Shaping a minibinder against a Polynucleobacter DUF4156 protein

Our target is a DUF4156 domain-containing protein from Polynucleobacter.

Target sequence: MKMVSHYLVVFLGLMLAACSTPVSQFGVYRQSDGTVGVHAPKDAKENEAQEVALEECKKEGKRTATILESRKTVNDRFPLTYIYLCR

Starting binder, 66 residues long: GPEKIYYLFVFPKGSREIEKIRVSESQIDIMIRRLVRKEKIDEIMIEDEDGNSVKSLSKKLLKKYQ

Predicted starting complex, target first:
Amino acid sequence: MKMVSHYLVVFLGLMLAACSTPVSQFGVYRQSDGTVGVHAPKDAKENEAQEVALEECKKEGKRTATILESRKTVNDRFPLTYIYLCR
Amino acid sequence: GPEKIYYLFVFPKGSREIEKIRVSESQIDIMIRRLVRKEKIDEIMIEDEDGNSVKSLSKKLLKKYQ
Repeated sequence: MKMVSHYLVVFLGLMLAACSTPVSQFGVYRQSDGTVGVHAPKDAKENEAQEVALEECKKEGKRTATILESRKTVNDRFPLTYIYLCR
Repeated sequence: GPEKIYYLFVFPKGSREIEKIRVSESQIDIMIRRLVRKEKIDEIMIEDEDGNSVKSLSKKLLKKYQ
């Protein structure tokens, strides 16, 4: 029972936490008005989209991402788009 | 009157940074074909100028433009 690899335990934990959406599955774009749009995959939580937006805002030297709007889309894979203001 | 404007949201394979492209209605198909021939694309979402989602093209559908 020695070293079952911690990578196996971590990997299994990630599989069991499949309720969280990997940040790589989001789509993000910046706009010239200081906002960031996030196309969220199905079942993504808004706080996960906010984290994606915040990372993008930090590239512009801002500290926060405040939600302005959410919109439904016709795309079942990306059913919601969120718009954030970088401050 | 002036031609309607749309926005393409292009999801390149392997990146979450999508490209937003402003196109006139008559140039939509030409632009999509150019994009898919240039790089691997997982999705293109299309909005009208008011921000309404009007169409989406999955990878399977994008193959028809190559």

The site takes in target strand residues Gly27, Val28, Tyr29 and His39, helical residues including Glu55, and a loop running from Thr73 to Phe78. All structures and binding effects here are computed, not measured. We compare each mutant with the parent, the best design up to that point.

We begin with Phe9Leu, on the binder's first strand, where the ring lies against target Tyr29 and His39. Predicted binding is weaker. Leucine keeps His39 but loses Tyr29, and other packing slips too, suggesting that a broad ring is needed to span these aromatics.

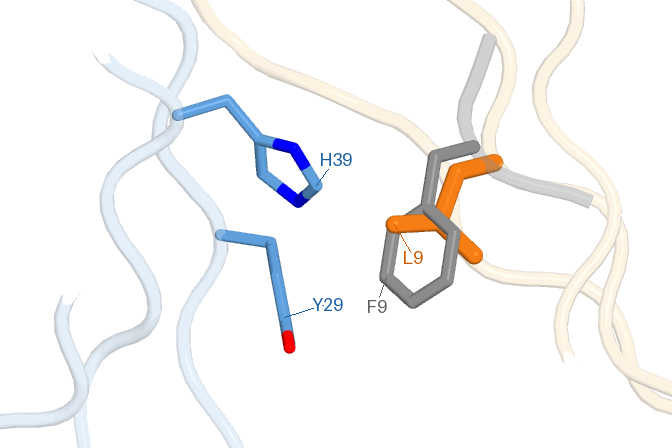
Phe9Leu beside Tyr29 and His39, with the old side chain gray, the new one orange and target residues blue. In every panel, a dashed line is a polar contact in that particular model; the discussion ignores those that don't recur across predictions.

Next come Glu17Asp and Glu39Gln, both in binder loops. Glu17 forms a salt bridge with target Lys59 but sits near the like-charged Glu56, while Glu39 makes no lasting contact. The pair is predicted to be advantageous and enters the parent. Asp17 loses the bridge and remains near Glu56, and Gln39 stays unengaged, so the contacts neither explain the gain nor assign it to either mutation.

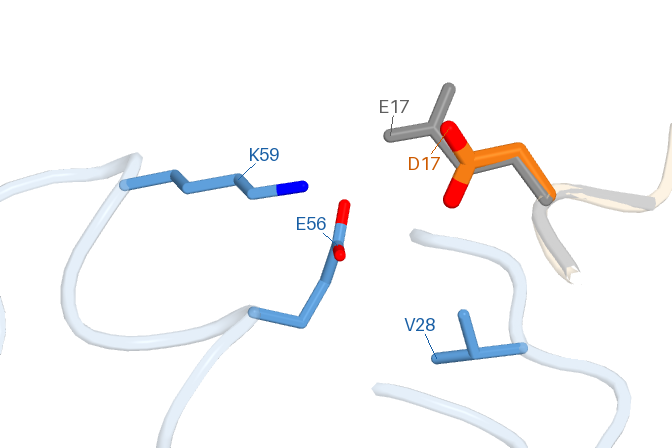
Glu17Asp with target Val28, Glu56 and Lys59.

Now take Arg16Tyr with Glu43Lys. Binder loop residue Arg16 hydrogen-bonds backbone to backbone with target Val28, touches Val28 and Val52, and pairs with Glu55. Glu43, on the binder's third strand, hydrogen-bonds to target Asn75 and pairs with Arg77. Together the mutations are predicted to be severely damaging. No reliable binding arrangement emerges. Disrupting both charge pairs is a plausible cause, though we cannot separate their effects.

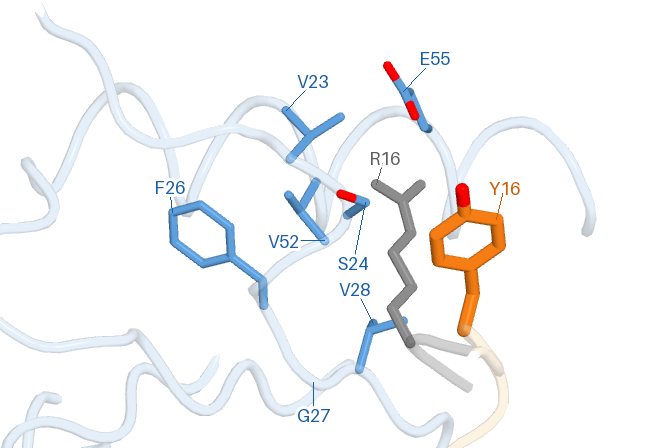
Arg16Tyr, laid onto the parent's pose, with target Val23, Ser24, Phe26, Gly27, Val28, Val52 and Glu55.

Ile18Val shortens a binder loop residue that rests on target Gly27, Val28, Tyr29 and His39 and bonds to the Val28 backbone. The modelled interface improves, and we carry Val18 forward. Valine keeps Gly27, His39 and the backbone bond, while binder Met45 gains target Asn75. Some packing is lost, so perhaps the smaller side chain simply lets the surfaces settle better.

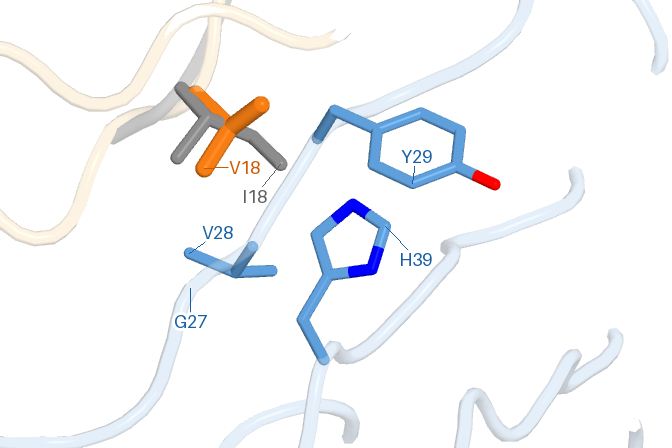
Ile18Val with target Gly27, Val28, Tyr29 and His39.

Arg16Trp replaces the binder arginine, which in this parent also hydrogen-bonds to the backbone of target Val23, alongside its Val28 and Glu55 contacts. This is predicted to destabilize the complex greatly. Tryptophan keeps the Val28 backbone bond and lies against Val23, Val28 and Val52. That greasy contact apparently cannot replace the Glu55 salt bridge and the Val23 hydrogen bond.

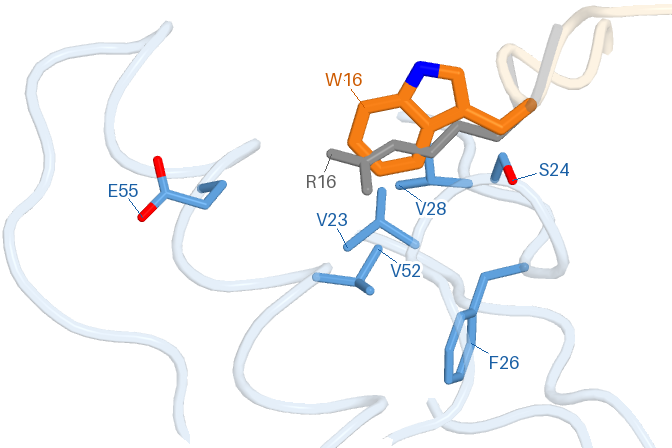
Arg16Trp with target Val23, Val28, Val52 and Glu55.

Gly51Lys adds a side chain where a binder loop only grazes target Arg71. It is predicted to be tolerated, with little change, and the parent stays. Lys51 leans on Arg71 and makes a hydrogen bond involving the backbone, but repulsion between the positive charges may cancel the benefit.

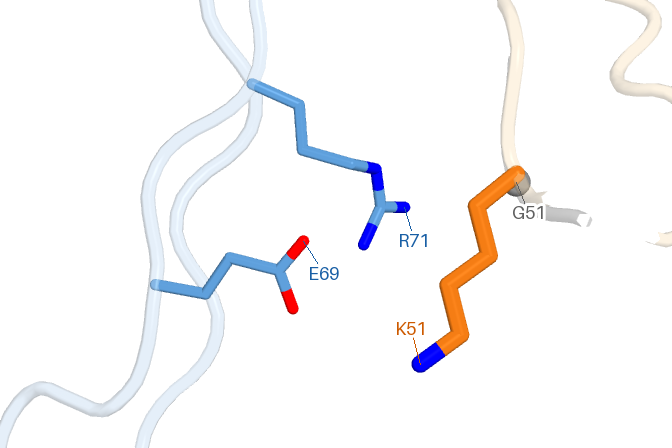
Gly51Lys with target Glu69 and Arg71.

In Ser53Glu, the original binder loop serine nestles against target Thr73 and Val74 and hydrogen-bonds to the Val74 backbone. Predicted binding is much weaker. Glutamate still touches Val74 but bonds to the Asn75 backbone instead. Target Thr73 is lost, and binder Met45 and Ser56 shed packing too, as though the longer side chain pries this region apart.

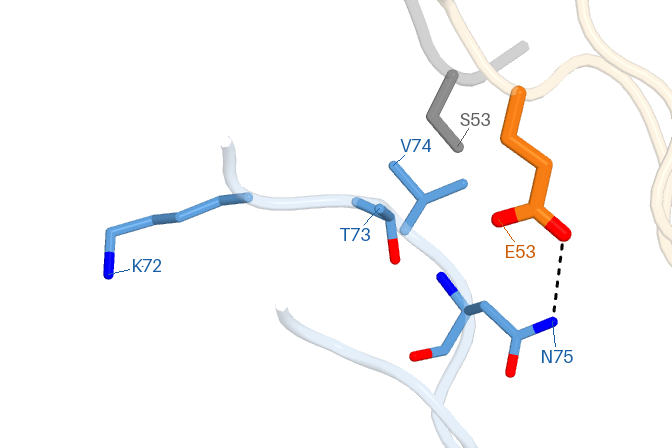
Ser53Glu with target Lys72, Thr73, Val74 and Asn75.

Asp17Val and Glu43Phe swap two binder acids for hydrophobic residues, one near target Glu56, the other engaging Asn75 and Arg77. The modelled interface deteriorates sharply. Val17 merely brushes target Val28, and Phe43 trades its polar contacts for Phe78. Binder Asp42 picks up Arg77, but Met45 loses Phe78. The changes around position 43 are a likely cause, although Val17 may contribute.

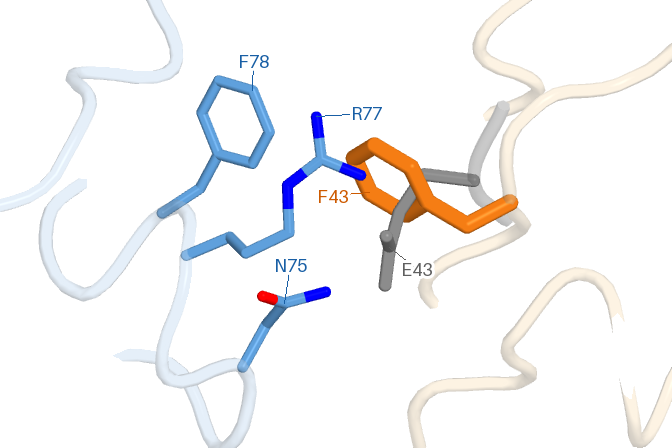
Glu43Phe with target Asn75, Arg77 and Phe78.

Consider Met45Gln, on the binder's third strand, where methionine stretches across target His39, Thr73, Asn75 and Phe78. The mutation is predicted to impair binding severely. Glutamine retains only Thr73. It has a similar length, but its polar amide is probably a poor substitute for a thioether against these rings.

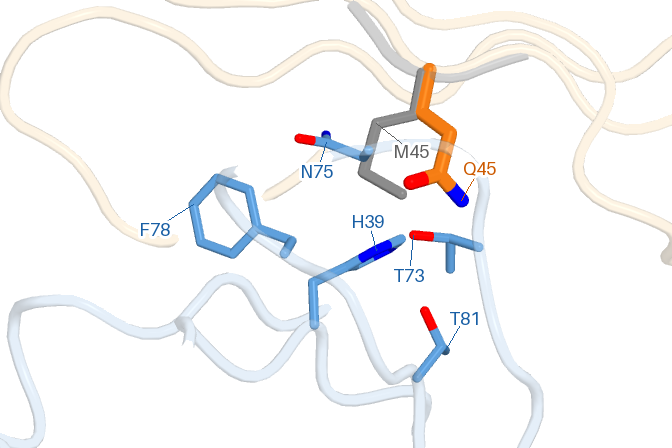
Met45Gln with target His39, Thr73, Asn75, Phe78 and Thr81.

Arg16Phe with Glu43Asp revisits the binder residues paired with target Glu55 and Arg77. For this mutant, predicted binding is far weaker. Phe16 touches target Ser24 and Val28 and keeps the Val28 backbone bond, while Asp43 still bonds to Asn75. Both salt bridges vanish, plausibly because phenylalanine has no charge and aspartate has less reach, but neither mutation can be blamed alone.

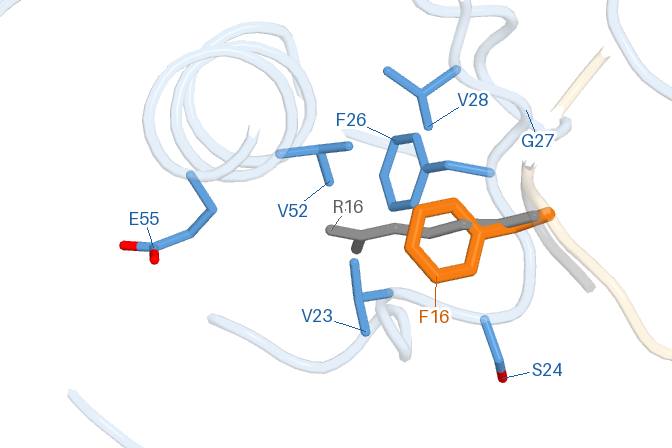
Arg16Phe with target Val23, Ser24, Val28, Val52 and Glu55.

Ser56Arg enlarges a residue on the binder's fourth strand that touches and hydrogen-bonds to target Asn75. This is predicted to be damaging. Arginine preserves those contacts but brings positive charge near target Arg77, and binder Met45 loses His39 and Phe78. Bulk and repulsion may both unsettle the neighbouring packing.

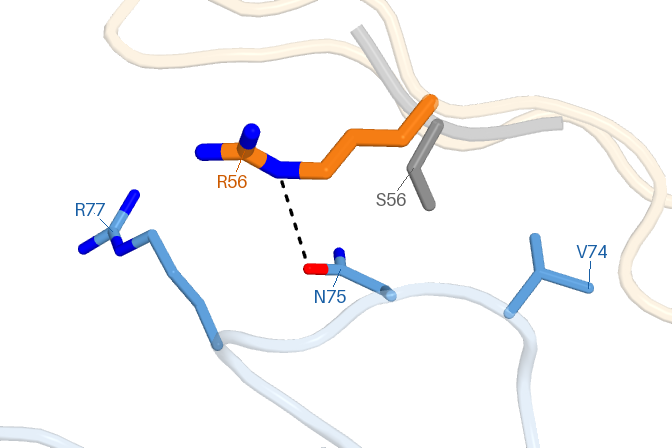
Ser56Arg with target Val74, Asn75 and Arg77.

Met45Leu puts a branched hydrophobic residue where the binder meets target His39, Thr73, Asn75 and Phe78. The modelled interface deteriorates badly. Leucine touches only Asn75, so hydrophobicity alone seems insufficient without methionine's reach and flexibility.

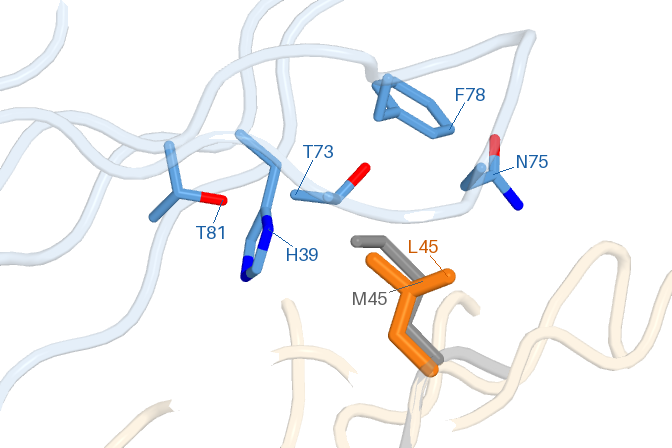
Met45Leu with target His39, Thr73, Asn75, Phe78 and Thr81.

Glu43Arg reverses the charge of the binder residue facing target Asn75 and Arg77. It is predicted to destabilize the complex strongly. Arginine keeps the Asn75 hydrogen bond and finds a new salt bridge with target Asp76. However, the Arg77 pairing goes, and binder Met45 loses His39, Asn75 and Phe78. The new bridge seems to come at the expense of the adjoining packing.

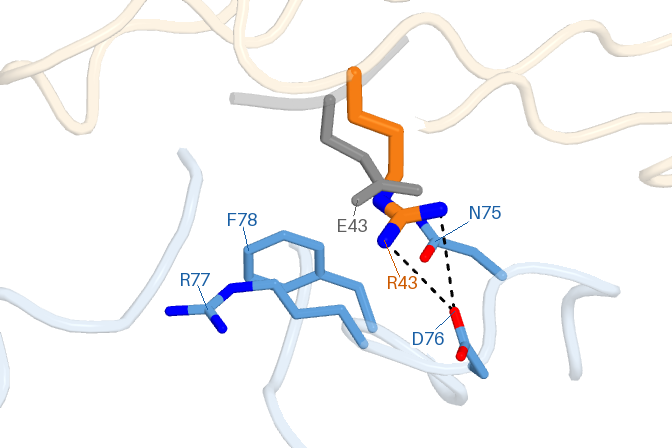
Glu43Arg with target Asn75, Asp76, Arg77 and Phe78.

With Ser56Glu, an acid replaces the binder serine that bonds to target Asn75. Predicted binding weakens. Glutamate finds no stable partner, and binder Ser53 loses its packing with target Val74, despite some gains elsewhere. Since long side chains of either charge fare worse, small size probably matters here.

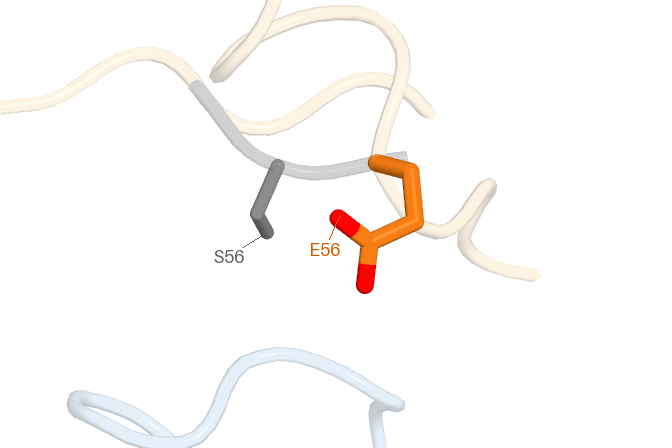
Ser56Glu, with the parent binder laid onto the mutant's pose and no target residue close enough to draw.

Phe11Leu removes a ring on the binder's first strand that contacts target His39 and Phe78. It is predicted to improve binding and joins the parent. Leucine keeps Phe78 and releases His39. Binder Val18 regains target Val28, and Asp42 takes over the Arg77 salt bridge while Glu43 rests against that arginine. The smaller residue may leave room for this rearrangement.

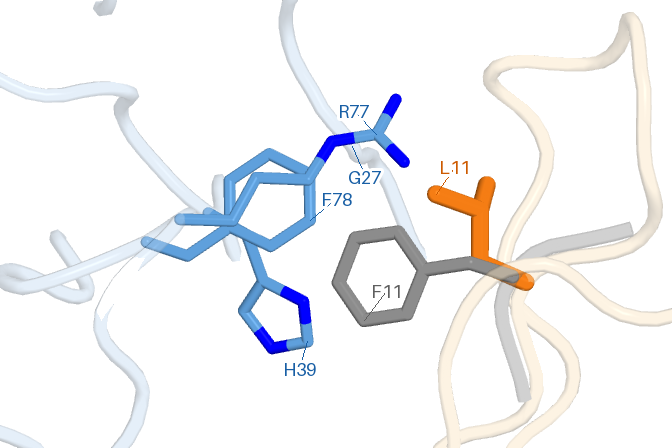
Phe11Leu with target Gly27, His39, Arg77 and Phe78.

Met45Phe sets a ring in place of the binder methionine spanning target His39, Thr73, Asn75 and Phe78. This is predicted to be highly damaging. Phenylalanine loses only Thr73, which hardly explains so large an effect. A rigid ring may fit poorly where a flexible chain can adapt.

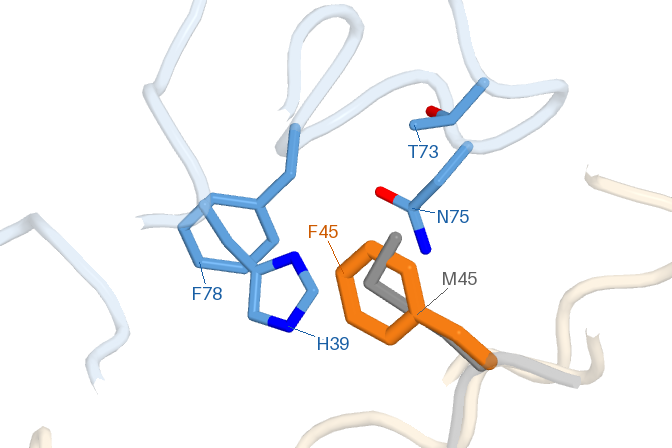
Met45Phe with target His39, Thr73, Asn75 and Phe78.

Ser53His exchanges the binder serine beside target Thr73 and Val74 for an imidazole. The mutation is predicted to impair binding drastically. The mutant has no dependable bound pose, so we have no new contacts to inspect. As with glutamate, the likely difficulty is too much side chain in a tight space.

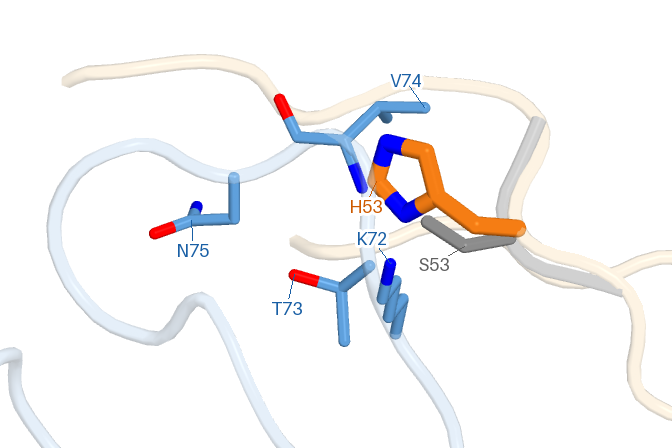
Ser53His, laid onto the parent's pose, with target Lys72, Thr73, Val74 and Asn75.

The best design therefore carries Phe11Leu, Glu17Asp, Ile18Val and Glu39Gln. Its modelled interface is confident, and predicted binding is much stronger than at the start.

Final binder: GPEKIYYLFVLPKGSRDVEKIRVSESQIDIMIRRLVRKQKIDEIMIEDEDGNSVKSLSKKLLKKYQ

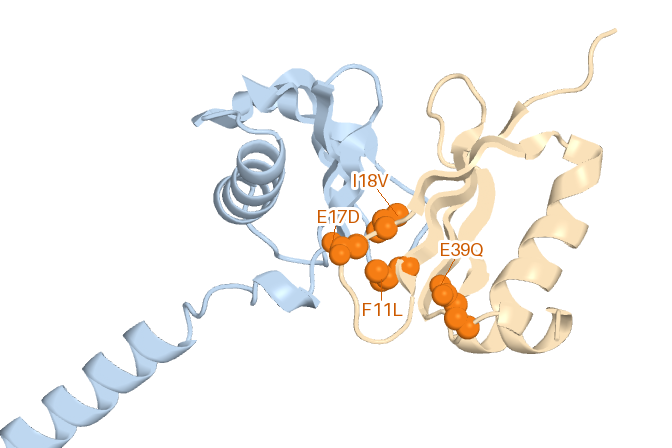
The final complex, with the target pale blue, the binder pale orange and side chains that differ from the start as orange spheres.

So what does this target want? Along its strands, the predictions favor an aromatic binder Phe9 against Tyr29 and His39, and a compact Val18 beside Gly27. Binder residues 16 and 18 both hydrogen-bond to the target Val28 backbone, and position 16 is best left as arginine, reaching Glu55.

At the target's loop, the predictions favor flexible binder Met45 across His39, Thr73, Asn75 and Phe78, with Leu11 also meeting Phe78. Small, polar binder Ser53 and Ser56 bond to the Val74 backbone and Asn75, respectively, while acidic binder Asp42 and Glu43 face Arg77.

They argue against rings at binder position 16, positive charge at 43, polar, branched or aromatic replacements at 45, and larger side chains at 53 or 56. In these models, a new contact is of little use when it disturbs the close fit around it.